Q: The target is an HTH araC/xylS-type domain-containing protein from Paenibacillus, possibly just one domain of it, and the binder is a 75-residue minibinder.

Target: MFLTPSYLSKLFKTETGKTITDYMIAVRMERAKALLREQQGWKTYEVGEKVGYSDPAYFNKVFKRVVGCTPKEFRERVR

Starting binder: QKKKIIIFILSSPKIADRFLDRADEKGLSIDDSFTADDFLSFVARIVNTFGLKILSNDELDAALDEYFEEYLKAQ

Predicted structure:
Amino acid sequence: MFLTPSYLSKLFKTETGKTITDYMIAVRMERAKALLREQQGWKTYEVGEKVGYSDPAYFNKVFKRVVGCTPKEFRERVR
Amino acid sequence: QKKKIIIFILSSPKIADRFLDRADEKGLSIDDSFTADDFLSFVARIVNTFGLKILSNDELDAALDEYFEEYLKAQ
Repeated sequence: MFLTPSYLSKLFKTETGKTITDYMIAVRMERAKALLREQQGWKTYEVGEKVGYSDPAYFNKVFKRVVGCTPKEFRERVR
Repeated sequence: QKKKIIIFILSSPKIADRFLDRADEKGLSIDDSFTADDFLSFVARIVNTFGLKILSNDELDAALDEYFEEYLKAQ
């Protein structure tokens, strides 16, 4: 058996209906949610950096798009 | 069926989380050195090397170590 990244990308989209990129974004956002709950002393931009987003504005945008609220709002709600 | 097993591996939160954790442990910036393509390359390597075998945690960690050591040498 010999698999390539290109084949896996196509297979994932065909079989699940979503891209592997969107899946990995969802994984990163779940990690961000956990950090927001567990590391209350971290700035939200520090949470973004930990999960792979060096641009705080972009992290906030992606987090809101996936989770439905900003990282700050999420943290306030889970308190 | 082989396709179902491959999708199970790709969509396993355990594998994706451990991949991301190992990148962080190696000091890699995920924005600069991790993409969906890197994760797919790792999974392709696992399956091409080990087949459709379910890896133990120790086996997965060893494969991650090898992948990231090769990744860092290529920088």

How does the starting design sit?

A: The structures and outcomes here all come from prediction, with no binding measured. Binder helix 1 lies against target L3, L8, L11 and F12. Helix 2 covers target M24, V27 and R28 and forms salt bridges with R31. Helix 3 runs across target M24, T21, I20, L8 and L3, and the loop before it reaches target G52 and Y53. Each trial alters the template, meaning the best design so far.

Q: The first trial is D24N. Binder D24, in helix 2, only grazes target K50. What happens?

A: It comes out ahead in the prediction and becomes the template. N24 hydrogen-bonds to the backbone of target K50, plausibly because an amide can donate a hydrogen bond where a carboxylate cannot. Binder T35 also gains a hydrogen bond to target R28, while binder D17 loses its salt bridge with R31.

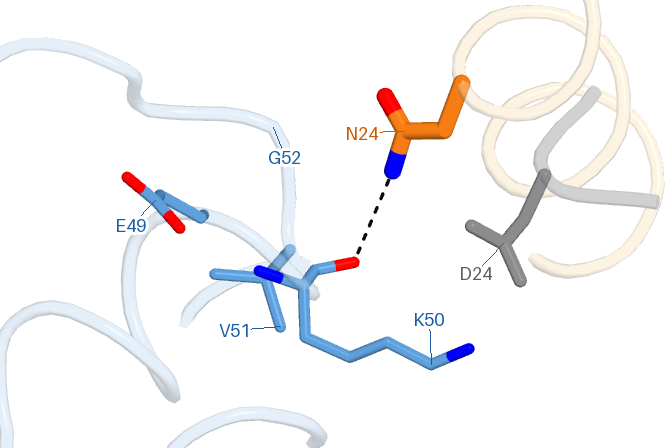
D24N beside target E49, K50, V51 and G52, with the old side chain gray, the new one orange and target residues blue. Each close-up shows one of several predicted models, with close polar atoms joined by dashes; the text goes by what most predictions agree on, which may be fewer bonds.

Q: What about S33E/F39Y in helix 3? Binder S33 has little contact with target T21, and F39 rests on target I20 and M24.

A: The pair is predicted to improve binding, and both are kept. The longer E33 packs against and hydrogen-bonds to target T21, while Y39 keeps the same partners. The T21 contact is the visible gain, but neither substitution is tested alone.

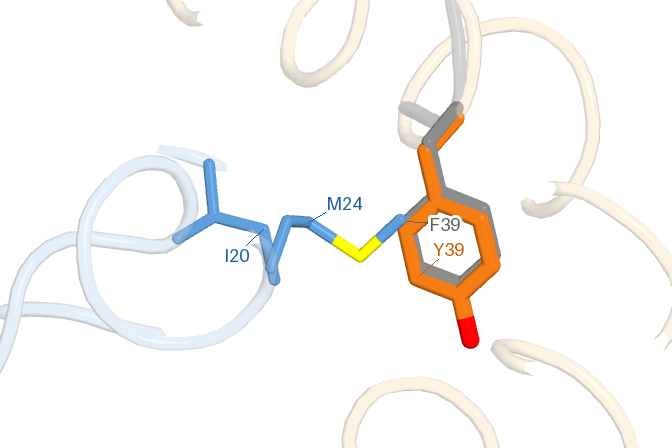
F39Y with target I20 and M24.

Q: And I30G/V47I? Binder I30, in the loop, leans on target R28, G52 and Y53; V47, in helix 3, touches target M1 and L3.

A: This is predicted to be neutral, so the template stays. G30 only brushes target G52, I47 holds L3 but not M1, and binder A44 loses L3. The packing at position 30 seems dispensable.

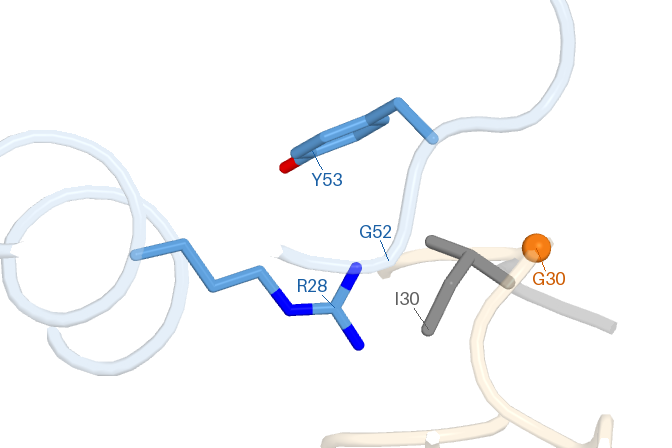
I30G near target R28, G52 and Y53.

Q: How does F19L/Y39F fare? Binder F19, in helix 2, scarcely meets target M24, and Y39 sits on target I20 and M24.

A: It falls far behind in the prediction. L19 has no stable target contact, while F39 keeps its partners and adds target Y23. Binder S11 and I30 lose packing on target Y23 and Y53, though other contacts appear. These shifts do not explain so large a drop; F19 may support the binder's own fold.

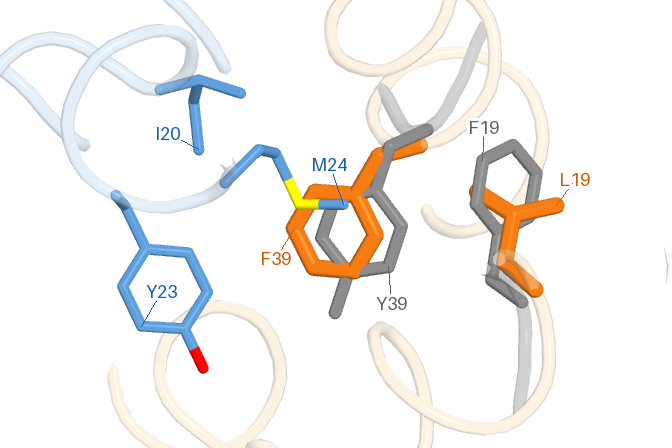
Y39F and F19L with target I20, Y23 and M24.

Q: Binder D32, in helix 3, packs against target I25 and Y53, forms a salt bridge with R28 and hydrogen-bonds to Y53 and Y58. What does D32I do?

A: It is predicted to be deleterious. I32 retains only the packing on target I25. A hydrocarbon side chain cannot accept hydrogen bonds from the tyrosines or pair with the arginine, which likely accounts for the loss.

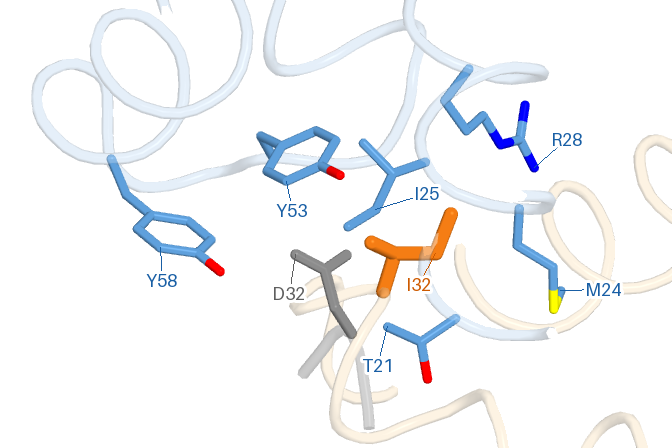
D32I among target I25, R28, Y53 and Y58.

Q: And D32E, replacing that same aspartate?

A: The prediction is essentially unchanged, and the template keeps D32. E32 packs against target I25, Y53 and Y58 and preserves the tyrosine hydrogen bonds. The R28 salt bridge goes, as does binder I30's packing on Y53. Alongside D32I, this suggests that the tyrosine bonds matter more than the salt bridge.

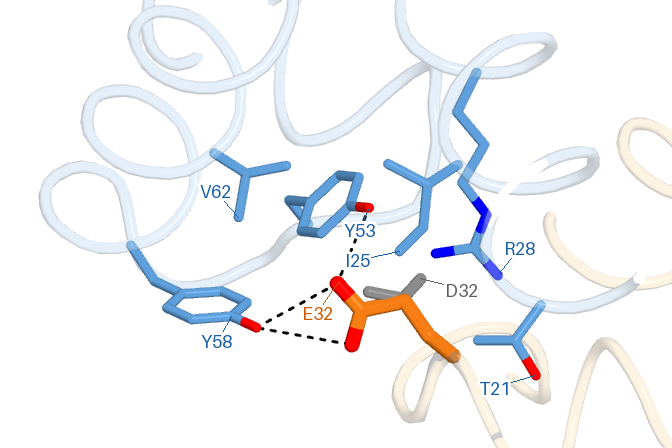
D32E among target I25, R28, Y53 and Y58.

Q: What of D17N/S29A/D32E? Binder D17, in helix 2, skims target V27 and R31, loop residue S29 has no lasting contact, and D32 engages target R28 and the tyrosines.

A: The combination is predicted to be beneficial, and all three enter the template. N17 remains peripheral, A29 makes a backbone hydrogen bond to target R28, and E32 again holds Y53 and Y58. Since D32E alone is neutral, the gain probably involves the other substitutions, perhaps through a loop shape that suits R28.

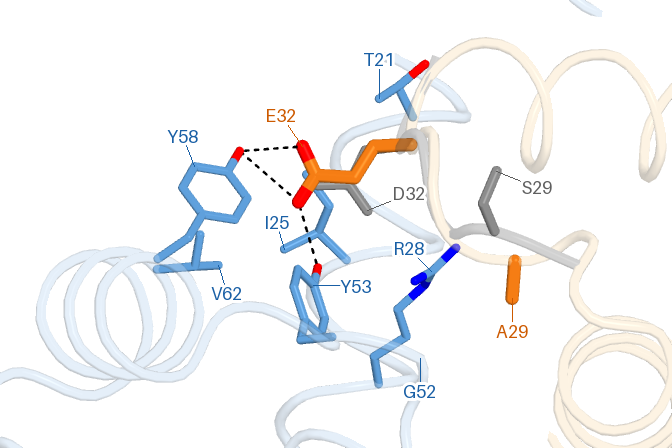
D32E and S29A near target I25, R28, G52, Y53 and Y58.

Q: In helix 1, binder K3 lies on target L11, and S11 packs against target Y23 and bonds to it through the backbone. How does K3R/S11G do?

A: It comes out behind in the prediction. R3 still touches target L11, and G11 keeps the backbone bond but not the packing. Binder A29 also loses its bond to target R28. Glycine may loosen the helix, though its effect cannot be separated from that of K3R.

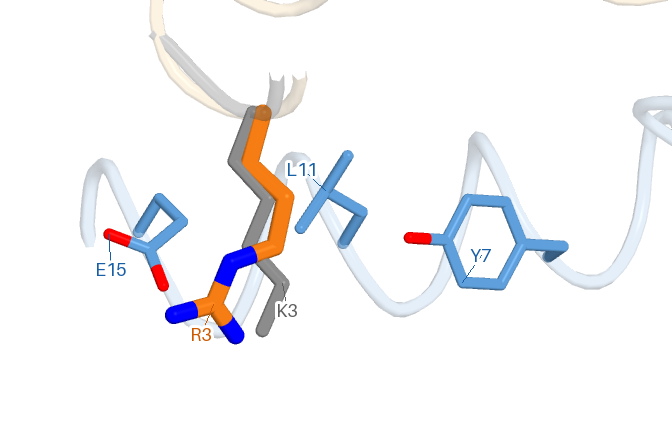
K3R near target Y7, L11 and E15.

Q: And I7M/I30V? Binder I7, in helix 1, contacts target L11, F12 and E15, while I30 now just brushes target G52.

A: The predicted effect is neutral, and neither is adopted. M7 reaches the same partners and V30 stays marginal, although binder S11 stops packing on target Y23. This patch apparently accepts another hydrophobic side chain of similar size.

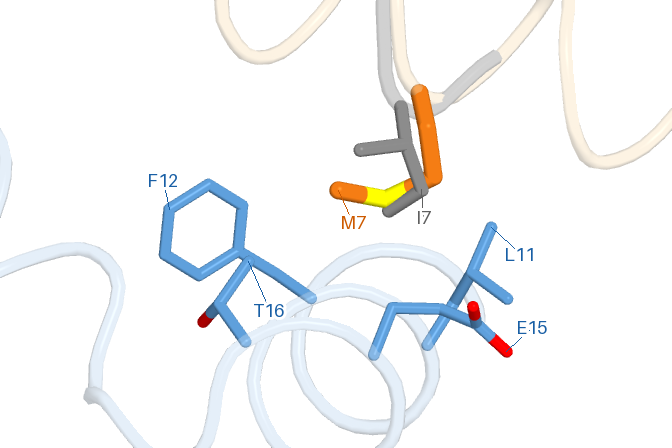
I7M against target L11, F12, E15 and T16.

Q: N24S/A29Q changes the binder residues that bond to the backbone of target K50 and to target R28. What is the result?

A: It is predicted to impair binding. Both bonds disappear, leaving S24 and Q29 in faint contact with target K50 and G52. Binder E33 also lets go of target T21, while binder N17 and T35 gain packing on R31 and R28. Serine may be too short, or glutamine may shift the loop.

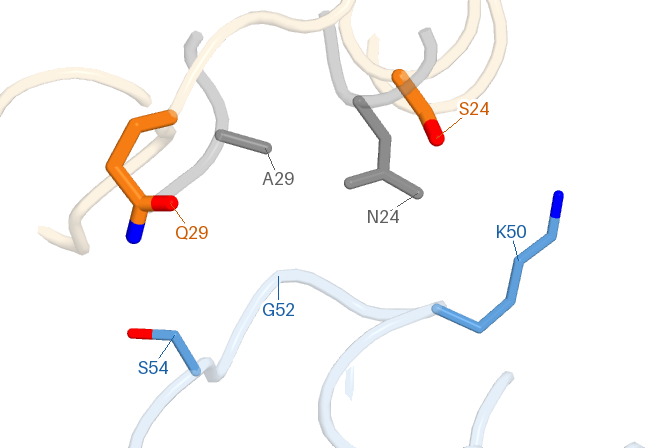
A29Q and N24S near target K50, G52 and S54, with the old binder laid onto the new pose.

Q: What about A29Q/E32I/E33Y? In the template, A29 bonds to target R28, E32 to Y53 and Y58, and E33 to T21.

A: It lands far behind in the prediction. No reliable bound arrangement emerges, so new contacts cannot be described. Disturbing these neighbouring polar anchors together is a plausible cause, consistent with the earlier cost of isoleucine at 32.

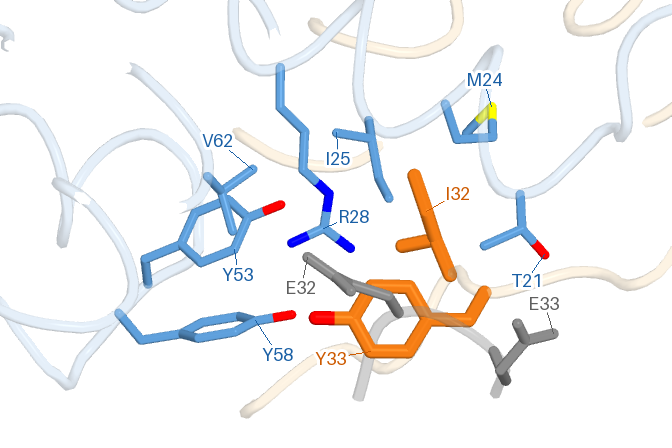
E32I and E33Y near target T21, I25, R28, Y53 and Y58, with the variant laid onto the earlier design's pose.

Q: And S11E/I30Y/E33D? Binder S11 meets target Y23, I30 is at the fringe of G52, and E33 packs against and bonds to T21.

A: The prediction shows no real change, so the template stands. E11 keeps its Y23 contacts and adds target F12, Y30 stays marginal, and D33 keeps the T21 hydrogen bond without the packing. Binder L10 loses target L8. The preserved hydrogen bonds may explain the tolerance.

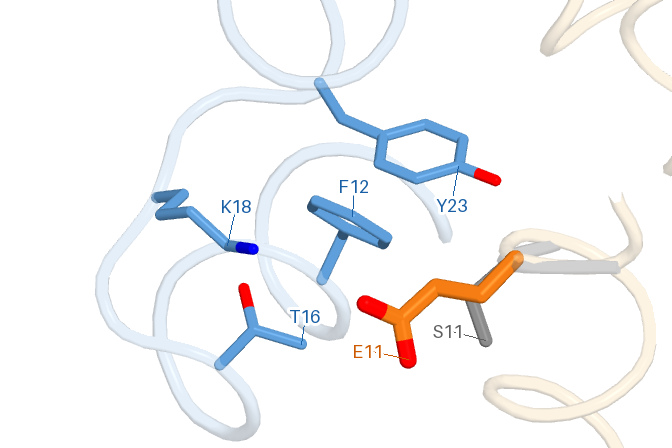
S11E near target F12, T16, K18 and Y23.

Q: Binder L20, in helix 2, covers target M24, V27 and R28, and E32 holds the target tyrosines. What does L20V/E32K do?

A: It is predicted to be strongly deleterious. V20 reaches only target R28, and K32 finds no steady partner. Binder A29 and E33 lose their bonds too. Valine probably underfills the hydrophobic patch, while lysine brings a positive charge near target R28 and cannot accept the tyrosines' hydrogen bonds.

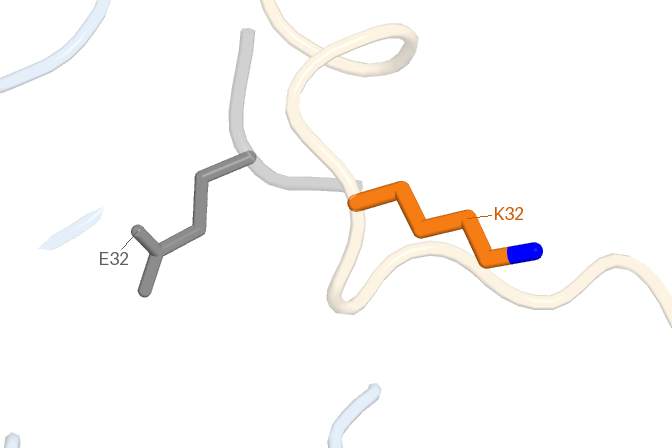
E32K, with the old binder laid onto the new pose and no target residue close enough to be drawn.

Q: How about L20Y/T35Y/A44M? L20 lies on that same patch; in helix 3, binder T35 bonds to target R28 and A44 touches target L3.

A: Predicted binding is greatly impaired. Y20 packs against target M24 and R28 and bonds to R28 but loses V27. Y35 hardly reaches R28, and M44 spreads over target L3, T4 and P5. Binder A29, E33 and V43 all lose contacts, suggesting that the added bulk disturbs the fit.

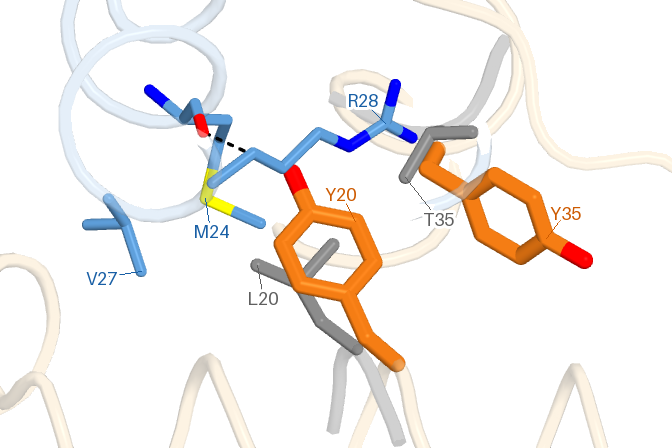
L20Y and T35Y with target M24, V27 and R28.

Q: And E32K/A36K/Y39F, all in helix 3? E32 holds the target tyrosines, A36 sits against target I20 and T21, and Y39 against I20 and M24.

A: This comes out far behind in the prediction. K32 merely grazes target S54, K36 keeps only I20, and F39 keeps its partners. Binder A29 loses its bond to target R28 as the loop makes new contacts. Lysine at 32 again looks unsuitable, though the other substitutions may contribute.

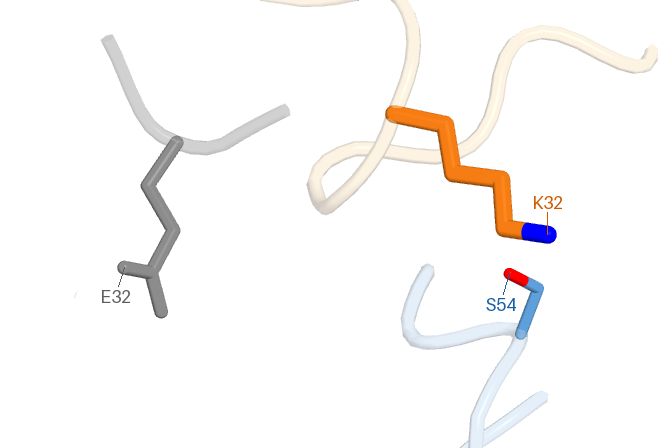
E32K near target S54, with the old binder laid onto the new pose.

Q: What happens with P13V/N17G/V47A? Binder P13 and N17, in helix 2, lightly touch target Y23 and V27/R31 respectively, and V47 packs against target L3.

A: The set is predicted to be highly deleterious. V13 and G17 remain peripheral, and A47 nearly loses target L3. Helix 1 contacts rearrange, with binder I6 leaving target L3 and binder K3 and I7 leaving L11. Reduced hydrophobic cover or a less stable helix 2 could be responsible.

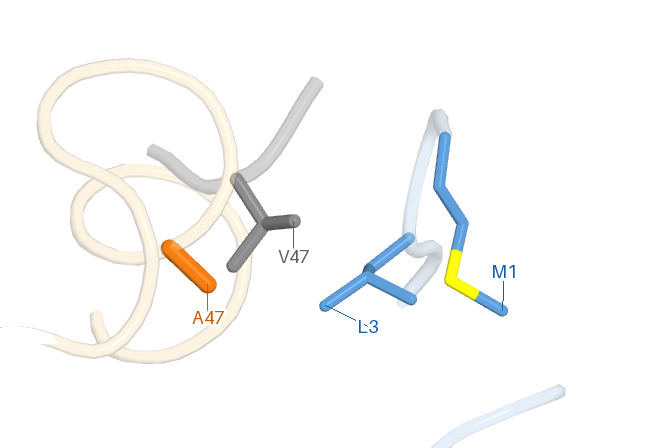
V47A with target M1 and L3.

Q: Which design is best overall?

A: The one carrying D17N/D24N/S29A/D32E/S33E/F39Y. It comes out far ahead of the start in the prediction, with a confidently modelled interface.

Final binder: QKKKIIIFILSSPKIANRFLDRANEKGLAIDEEFTADDYLSFVARIVNTFGLKILSNDELDAALDEYFEEYLKAQ

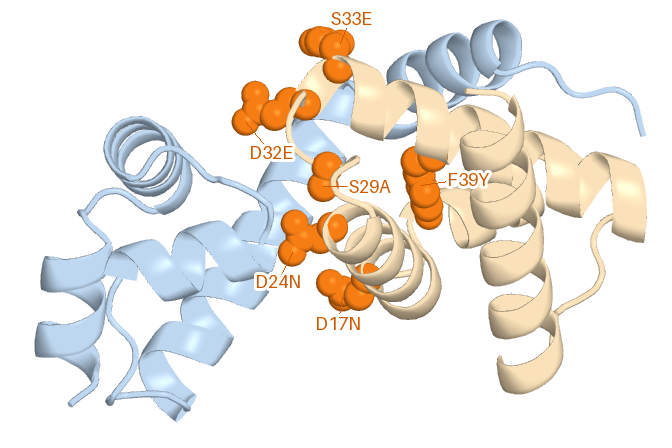
The final complex, with the target pale blue, the binder pale orange and side chains that differ from the start as orange spheres.

Q: What does this target want from a binder?

A: The predictions favor hydrophobic cover flanked by well-placed hydrogen bonds. Binder I6, I7, L10, L40, V43 and V47 cover the target surface around L3, L8, L11 and F12, while binder L20, A36 and Y39 cover target I20, M24 and V27. Several of these are never varied, so their importance is inferred from contacts.

The clearest single-substitution evidence favors asparagine over aspartate at binder 24, facing the target K50 backbone, and either acid over isoleucine at 32, facing target Y53 and Y58. The predictions also favor an acid at 33 for target T21, and A29 and T35 for target R28. Position 30 is permissive, and 7 and 47 appear to accept similar hydrophobic residues.

Avoid isoleucine or lysine at 32. On weaker evidence from combined substitutions, also avoid resizing L20, adding bulk at 29, 35, 36 or 44, shrinking F19 or V47, reverting Y39, and placing glycine in the helices.